# Reshaping a nanobody interface with cytidine deaminase

The target, a bacterial cytidine deaminase: MTQSEYTTAEQLPPAWHDLLTAAIEARRNAHAPYSGFAVGAALRTDSGRILSGCNVENASLGLTVCAERVAIWKAISEGEHAFEALVVVSASGATPCGACRQVMSEFVEDMPILVADTTGRGWMTSLKALFPHPFIDLTRRGGISAHE

The starting nanobody: DVQLVESGGGLVQPGGSLRLSCAASGRTLSLLSNGWFRQAPGKAREFVVAIGFNNETKDAVSLEGRFTISRDNAKNTVYLQINSLRPEDTAVYYCASNIASYNDIPVDEDDYDYWGQGTLVTVSS

A model of the two together, with the target as the first chain:
């Protein structure tokens, strides 16, 4: 996958600025004693709300929860359903992990995702670009052939 | 899902101006790329102008800068300003939106995920 150019915070409309700001602030609360890798995320829903989260590691590493999933689960538990956009922030500008991509895919077919570092540089991608063939609920639509 | 409804079409004289509107529901347009296409009678649908996530715009060079896109975020609406109208501008004009994965502004109709029903602009000859 080829990216054509980076985006800076100055080039973003206010809606993306608000998401980036929320993600940066959430990152400050990360609990990452095992990796030292702090991540923040912010999710915008169709109601206009922004729900943010940070990664929360556990000594049993398989229980670690990524920032994106904290934000998503917070949104769902507060009654928000339709996702419009997500920002994820870390020192390296890492993309969402596969588990986070699958969790996103439960609630939206596609959405824009801004992947940013802590210096304010980022690049735009989308859920479908990152995860084109998610595992879907085959029982909801009458089988595989109905989904083609 | 994005639902797009165009309005503002009609009959205009050559040399005139017209502003088309595209009202959106279901998603916030300023988080997406938005574009305008047109289809003249008997011709393929063609790209007119688009605006990306970062508010940069791209227009079809052949249209000589006569077509300008803008957004009103408060109204969740995209506009097409058409100036110096010519009879060859007669077409159905379509609003479209794309969940773009990069900063590039898409110019191919196959890159656009959501479409309006179109509004007819007729320029008298």
């Amino acid at each position: 996958m080829t990216q054509s150019e980076y985006t800076t915070a100055e080039q973003l409309p206010p809606a993306w600025h608000d998401l980036l700001t929320a993600a940066i602030e959430a990152r400050r609360n990360a609990h990452a004693p095992y990796s030292g890798f702090a991540v923040g995320a912010a999710l915008r829903t169709d109601s206009g709300r922004i729900l943010s989260g940070c990664n929360v590691e556990n000594a049993s590493l398989g229980l670690t929860v990524c920032a994106e999933r904290v934000a998503i689960w917070k949104a769902i538990s507060e009654g928000e359903h339709a996702f419009e956009a997500l920002v994820v922030v870390s020192a390296s500008g890492a993309t969402p992990c596969g588990a986070c991509r699958q969790v996103m895919s439960e609630f939206v077919e596609d959405m824009p995702i801004l992947v940013a570092d802590t210096t304010g540089r980022g690049w735009m991608t989308s859920l479908k670009a990152l995860f084109p063939h998610p595992f879907i609920d085959l029982t909801r639509r009458g089988g595989i052939s109905a989904h083609e | 899902d994005v639902q797009l409804v165009e309005s503002g079409g009609g009959l205009v004289q050559p040399g005139g101006s017209l502003r088309l509107s595209c009202a959106a529901s279901g998603r916030t347009l300023s988080l997406l790329s938005n574009g305008w296409f047109r289809q003249a009678p008997g011709k393929a649908r063609e790209f007119v102008v688009a605006i990306g996530f970062n508010n940069e715009t791209k227009d079809a060079v052949s249209l000589e800068g006569r077509f300008t896109i803008s957004r009103d975020n408060a109204k969740n609406t995209v506009y097409l300003q058409i100036n110096s109208l010519r009879p060859e501008d007669t077409a159905v004009y379509y609003c479209a939106s794309n969940i773009a994965s990069y900063n590039d502004i898409p110019v191919d109709e196959d890159d656009y995920d959501y479409w309006g029903q179109g509004t007819l602009v007729t320029v008298s000859s």

The site joins the target's N-terminal loop (Glu5 to Thr7), a helix bearing Ala15 and Trp16, strand residues Glu84 and Ala85, the Asp110–Pro112 segment and a strand running through Met124. All structures and outcomes here are model predictions, not experimental results. Numbering is sequential along each chain rather than by an antibody scheme.

Replacements are always in the nanobody. Each mutant is built on and compared with the current lead, the best design so far.

## The edges of CDR1 and CDR3

Gly26→Asn/Tyr102→Phe is predicted to be neutral for binding. Asn26 only grazes the target's Asp46 and Glu84. Tyr102 rests against the target's Gln3, whereas Phe, lacking the hydroxyl, merely brushes Gln3 and Met124. The starting design remains the lead.

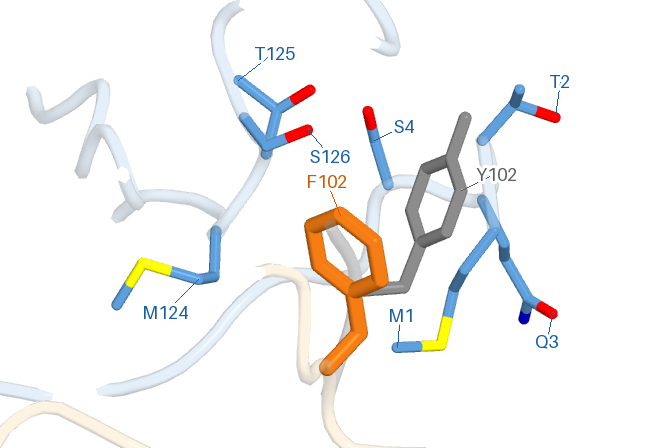
Tyr102→Phe near the target's Gln3 and Met124, with the old side chain gray, the new one orange and target residues blue. Throughout, dashed lines are the polar contacts of just the one model drawn; the text follows the consensus of the predictions, so the two can differ.

For Ser30→Tyr/Glu56→His/Ala100→Asp, predicted target engagement is greatly reduced. The original residues make only light contacts, Ser30 with the target's Pro13, Ala15 and Trp16. A tyrosine might crowd that helix, but the mutant yields no reliable complex in which to check.

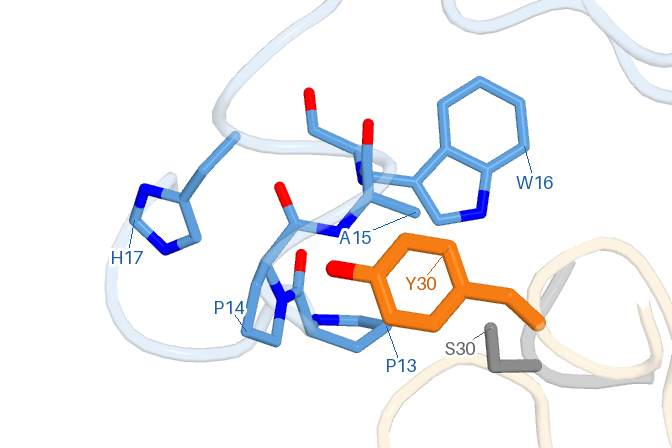
Ser30→Tyr, laid onto the earlier design's pose, near the target's Pro13, Ala15 and Trp16.

Engineered into the current lead, Arg27→Trp/Leu31→Arg/Ile99→Trp is expected to loosen binding severely. No dependable pose emerges. In the lead, Arg27 hydrogen-bonds to the backbone of the target's Asp110, Leu31 nestles against its Ala15, Trp16, Glu84 and Ala85, and Ile99 covers its Asp110–Pro112 segment. Added charge or bulk could disturb any of these fits.

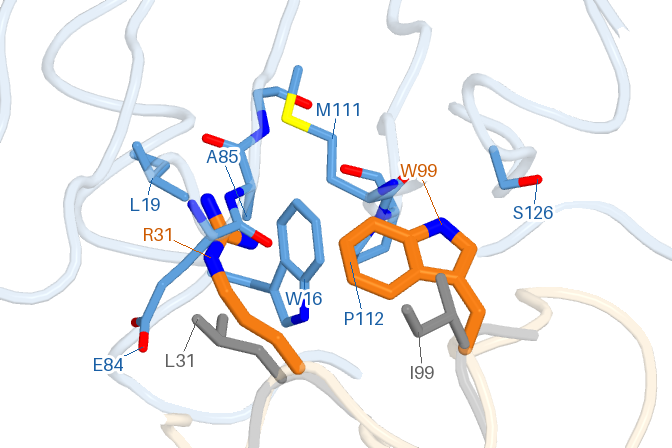
Leu31→Arg and Ile99→Trp, laid onto the earlier design's pose, near the target's Trp16, Ala85 and Pro112.

## Around the target's Met124 strand

Ala100→Ser/Tyr102→Ser has a strongly favorable predicted effect on binding and becomes the lead. Ser100 settles against the target's Met124, which alanine only skims. Ser102 gives up tyrosine's contact with the target's Gln3 and lies lightly along Met124 and Thr125. Shedding the ring may let CDR3 approach this strand, although neither replacement is tested alone.

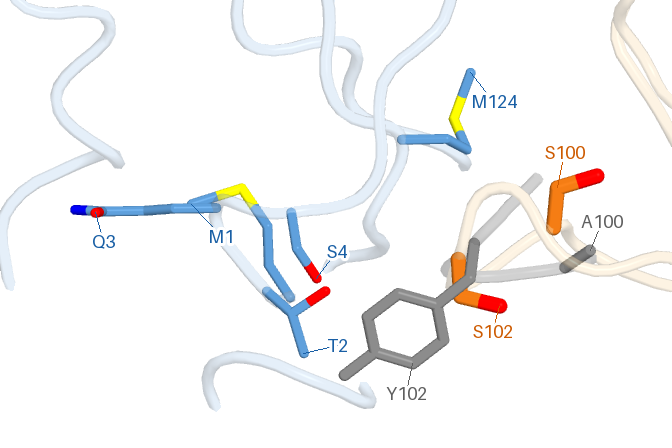
Ala100→Ser and Tyr102→Ser, with the target's Gln3 and Met124.

With Leu31→Phe/Ser102→Tyr/Asp104→Ala, computed engagement falls far below the current lead's. The model cannot place this mutant with confidence. Alanine removes a negative charge near the target's Glu5, which might help, but the ring returns at 102, and phenylalanine may not fit where leucine meets the target's Trp16.

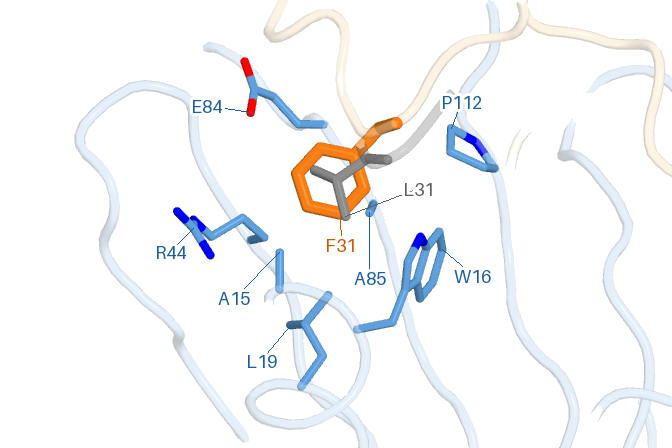
Leu31→Phe near the target's Ala15, Trp16 and Ala85.

Phe53→Ser/Ser102→Met is predicted to weaken binding greatly. Again the pose is uncertain. In the lead, Phe53 spans the target's Thr7, Leu12, Trp16 and Met124, a mostly hydrophobic patch that serine is too small to cover. Methionine at 102 may add crowding.

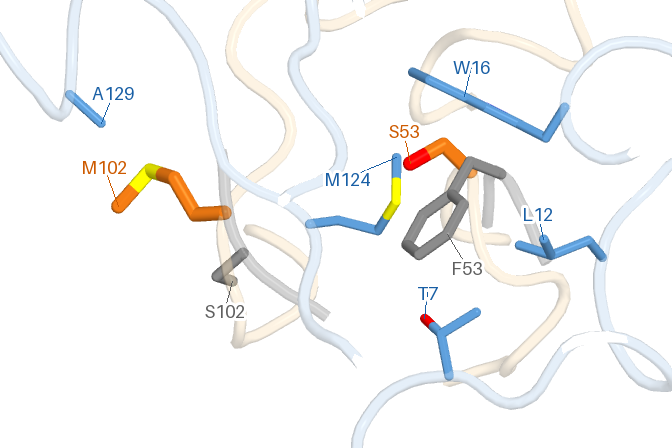
Phe53→Ser and Ser102→Met, with the target's Leu12, Trp16 and Met124.

## The target's N-terminal loop and its surroundings

Glu56→Val/Asp104→Glu/Ile105→Val is favorable for predicted binding and is carried forward. None of the new side chains contacts the target consistently. Asp104 sits near the target's like-charged Glu5, while Glu104 keeps the charge without that close approach. Reduced repulsion is plausible, but the contacts cannot apportion the gain.

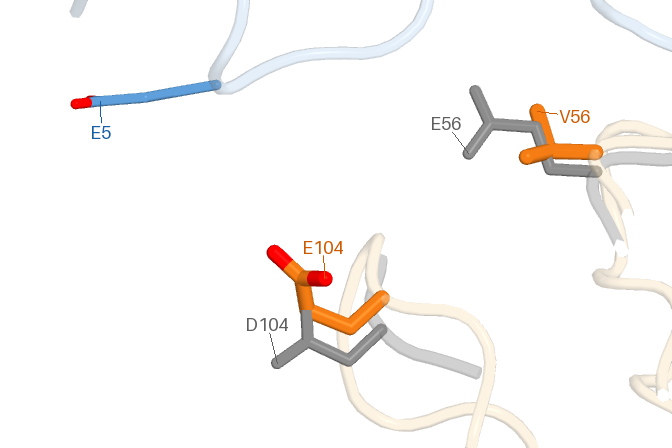
Asp104→Glu and Glu56→Val, with the target's Glu5.

Modelled engagement drops sharply with Leu31→Ala/Leu32→Phe/Asn54→Phe. No trustworthy complex results. Alanine would surrender much of Leu31's hydrophobic contact, while rings must fit where Leu32 meets the target's Pro112 and where Asn54 skirts its Thr7, Gln11 and Pro13.

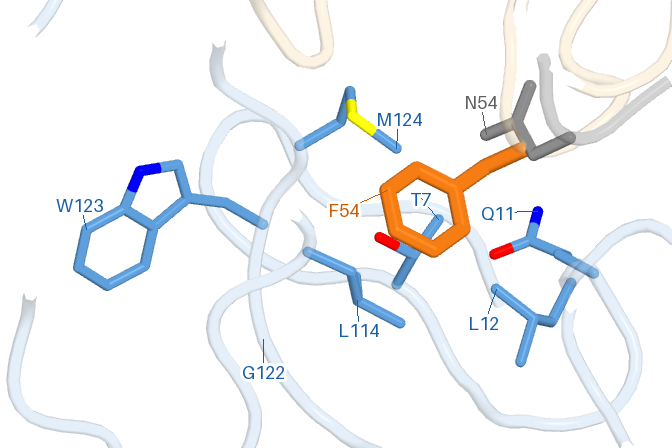
Asn54→Phe near the target's Thr7, Gln11 and Leu12.

In the current lead, Ile99→Val/Asn103→Val is expected to loosen binding substantially. Val99 keeps isoleucine's partners. Asn103, however, hydrogen-bonds to the target backbone at Glu5, Gly122 and Met124, whereas Val103 simply leans on Glu5. The nanobody's Phe53 also loses the target's Leu12. Removal of the amide is the likelier cause, since valine's side chain cannot satisfy backbone polar groups.

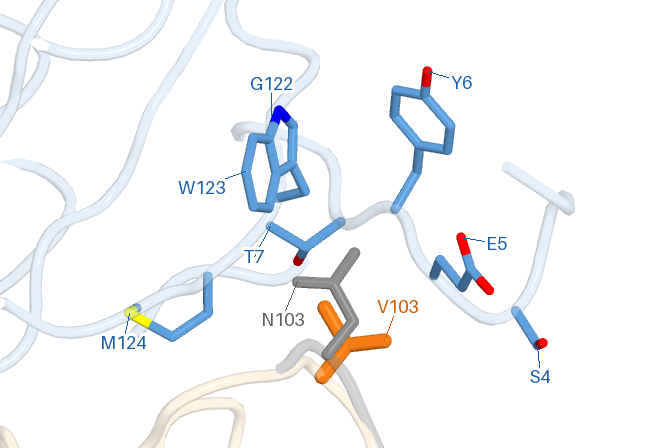
Asn103→Val among the target's Glu5, Gly122 and Met124.

Ser33→Leu/Asn55→Gly/Asn103→Leu is computed to be strongly unfavorable for binding. It has no credible pose. Ser33 and Asn55 offer little direct contact to lose, but leucine, although close to asparagine in shape, cannot replace its hydrogen bonds. This fits a need for the amide at 103 without isolating it.

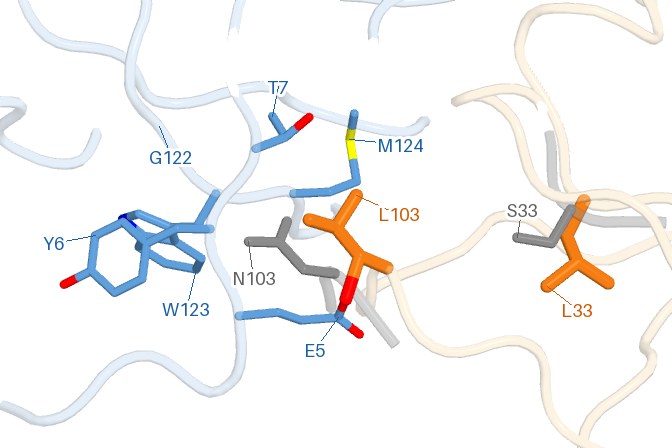
Asn103→Leu and Ser33→Leu, with the target's Glu5, Gly122 and Met124.

## CDR3 over the target's Pro112

For Ile99→Leu/Ser100→Lys, predicted engagement is much reduced. Leu99 only grazes the target's Asp110–Pro112 segment, and Lys100 leaves Met124 for faint contacts with Asp110 and Ser126. The nanobody's Ser101 now touches Met124, but its Ser102 loses a backbone-to-backbone hydrogen bond with that residue. The loop appears to sit less snugly.

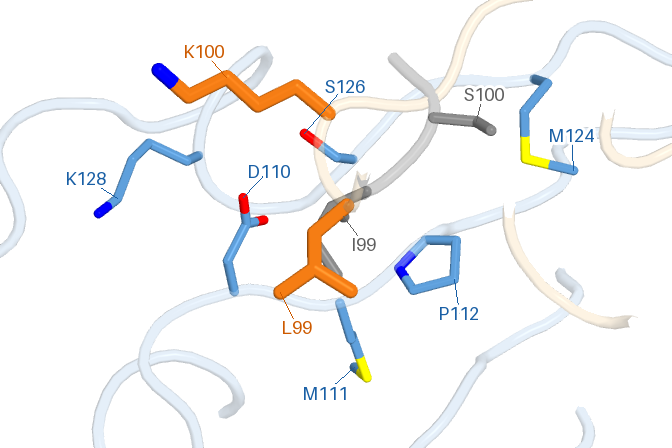
Ile99→Leu and Ser100→Lys near the target's Asp110, Pro112 and Met124.

Ser100→Pro is predicted to tighten binding and becomes the current lead. Proline keeps the contact with the target's Met124 and adds one with Pro112. Its compact, nonpolar ring suits both neighbors and may also hold the loop in a useful shape.

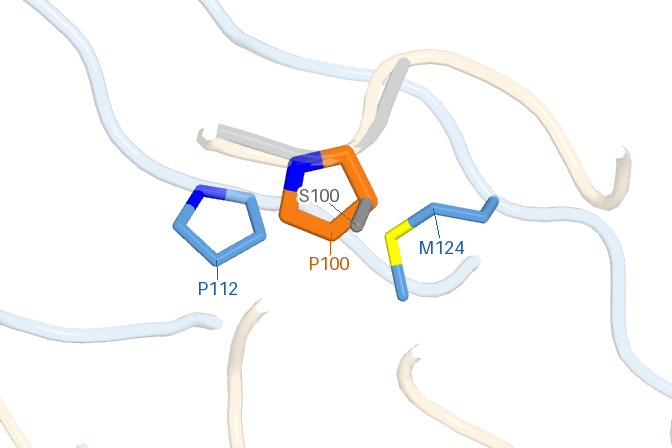
Ser100→Pro, with the target's Pro112 and Met124.

Ile99→Tyr has an unfavorable modelled effect on binding. Tyrosine retains the target's Pro112 but loses Asp110 and Met111. The nanobody's Arg27, Thr28 and Ser102 lose their hydrogen bonds to the target's Asp110, Glu84 and Met124, respectively. New contacts, Arg27 with the target's Glu84 and Thr28 with its Arg44, apparently do not compensate. The larger ring seems to disturb both CDR1 and CDR3.

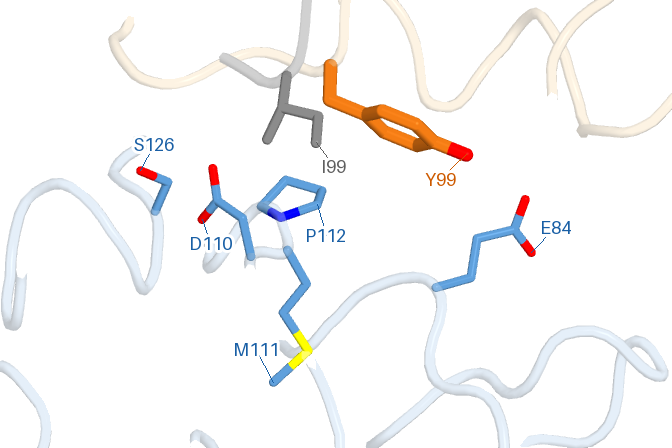
Ile99→Tyr near the target's Asp110, Met111 and Pro112.

## CDR2 beside the target's Leu12 and Pro13

With Asn55→Asp, predicted engagement is comparable to the current lead's, so the lead stands. Aspartate meets the target's Pro13 more fully, and the nanobody's Asn103 gains contact with the target's Tyr6. Other contacts lapse, including Asn103's hydrogen bond to the target's Gly122, and the exchanges seem to cancel.

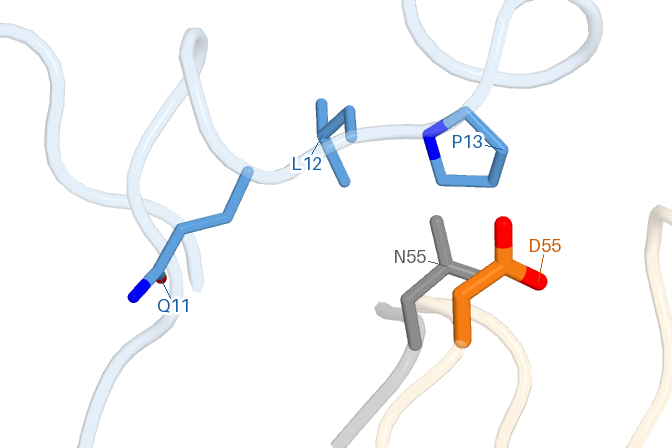
Asn55→Asp beside the target's Gln11 and Pro13.

Phe53→Thr is expected to loosen binding. Threonine still reaches the target's Trp16 and Met124, but no longer Thr7 or Leu12. The nanobody's Asn103 also trades its bond to the target's Gly122 for one to Thr7. The patch appears to favor the broader coverage of a ring.

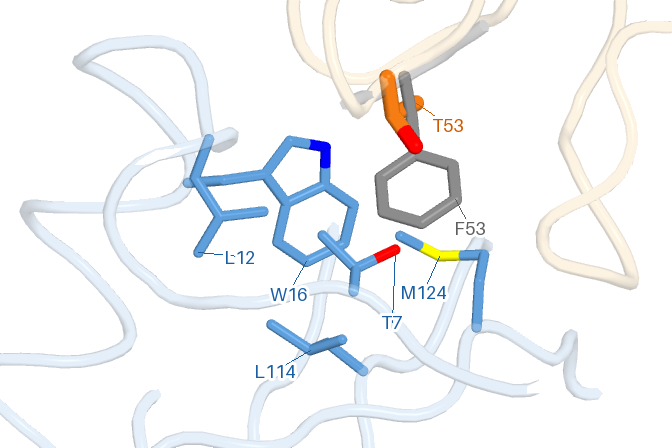
Phe53→Thr among the target's Thr7, Leu12, Trp16 and Met124.

## CDR1 at the target's Asp110

Arg27→Trp alone is predicted to be strongly unfavorable for binding. The nanobody adopts a different pose, with tryptophan against the target's Glu5 and Met124 and the hydrogen bond to the Asp110 backbone gone. Arginine's long, polar side chain probably helps set the orientation. This replacement may also have contributed to the earlier loss in the triple mutant containing it.

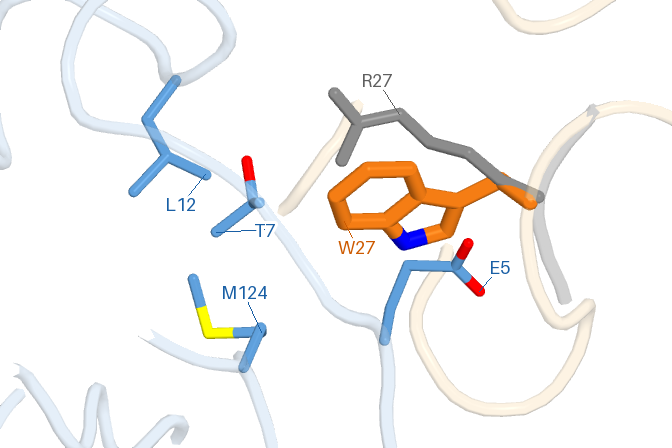
Arg27→Trp, with the old binder laid onto the new pose, near the target's Glu5 and Met124.

## CDR3 beside the target's Ala129

Computed engagement for Asn98→Gln/Ser101→Thr/Asp113→Ser is on a par with the current lead, which is retained. Positions 98 and 113 have no stable target contact before or after. Threonine's extra methyl group may explain its firmer contact with the target's Ala129, while the nanobody's Phe53 slips off the target's Leu12.

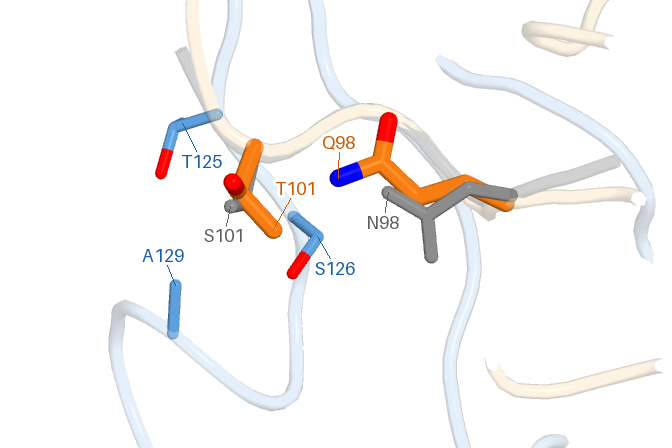
Ser101→Thr and Asn98→Gln, with the target's Thr125, Ser126 and Ala129.

Ser101→His is predicted to preserve binding and is not carried forward. Like serine, histidine only brushes the target's Met124 to Ser126 and Ala129, suggesting spare room here. A new hydrogen bond from the nanobody's Asn54 to the target's Thr7 brings no clear benefit.

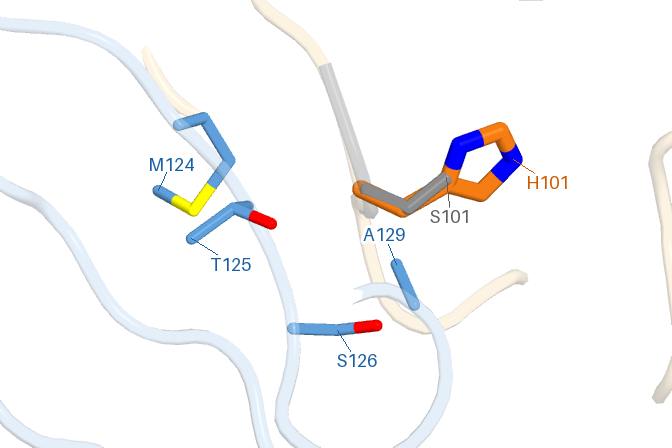
Ser101→His near the target's Met124, Ser126 and Ala129.

## The resulting interface

The best design carries Glu56→Val/Ala100→Pro/Tyr102→Ser/Asp104→Glu/Ile105→Val. It has a confidently modelled interface and is predicted to bind far better than the start.

Its sequence: DVQLVESGGGLVQPGGSLRLSCAASGRTLSLLSNGWFRQAPGKAREFVVAIGFNNVTKDAVSLEGRFTISRDNAKNTVYLQINSLRPEDTAVYYCASNIPSSNEVPVDEDDYDYWGQGTLVTVSS

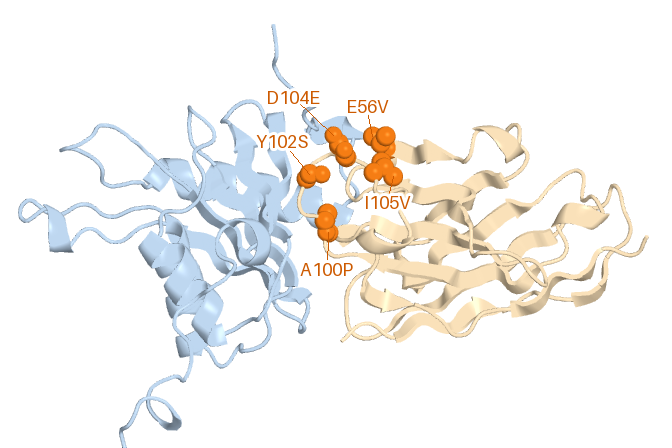
The whole final complex, with the target pale blue, the nanobody pale orange and side chains that differ from the start as orange spheres.

The predictions favor close nonpolar fits framed by hydrogen bonds, many to the target's backbone. Single replacements support arginine at nanobody position 27, reaching the target's Asp110; an aromatic ring at 53, over its Leu12, Trp16 and Met124; isoleucine rather than tyrosine at 99, on its Asp110–Pro112 segment; and proline at 100, bridging its Pro112 and Met124.

Contacts and combined replacements also point to leucine at 31 against the target's Trp16, a small residue at 102 beside its Met124 strand, and asparagine at 103, linking that strand to its N-terminal loop. Thr28 hydrogen-bonds to the target's Glu84 but is never varied. Positions 55 and 101 tolerate the single replacements tried.

The predictions argue against large rings at 27 or 99 and a small side chain at 53. More tentatively, they discourage charged residues at 100, hydrophobic ones at 103 and an acidic group close to the target's Glu5.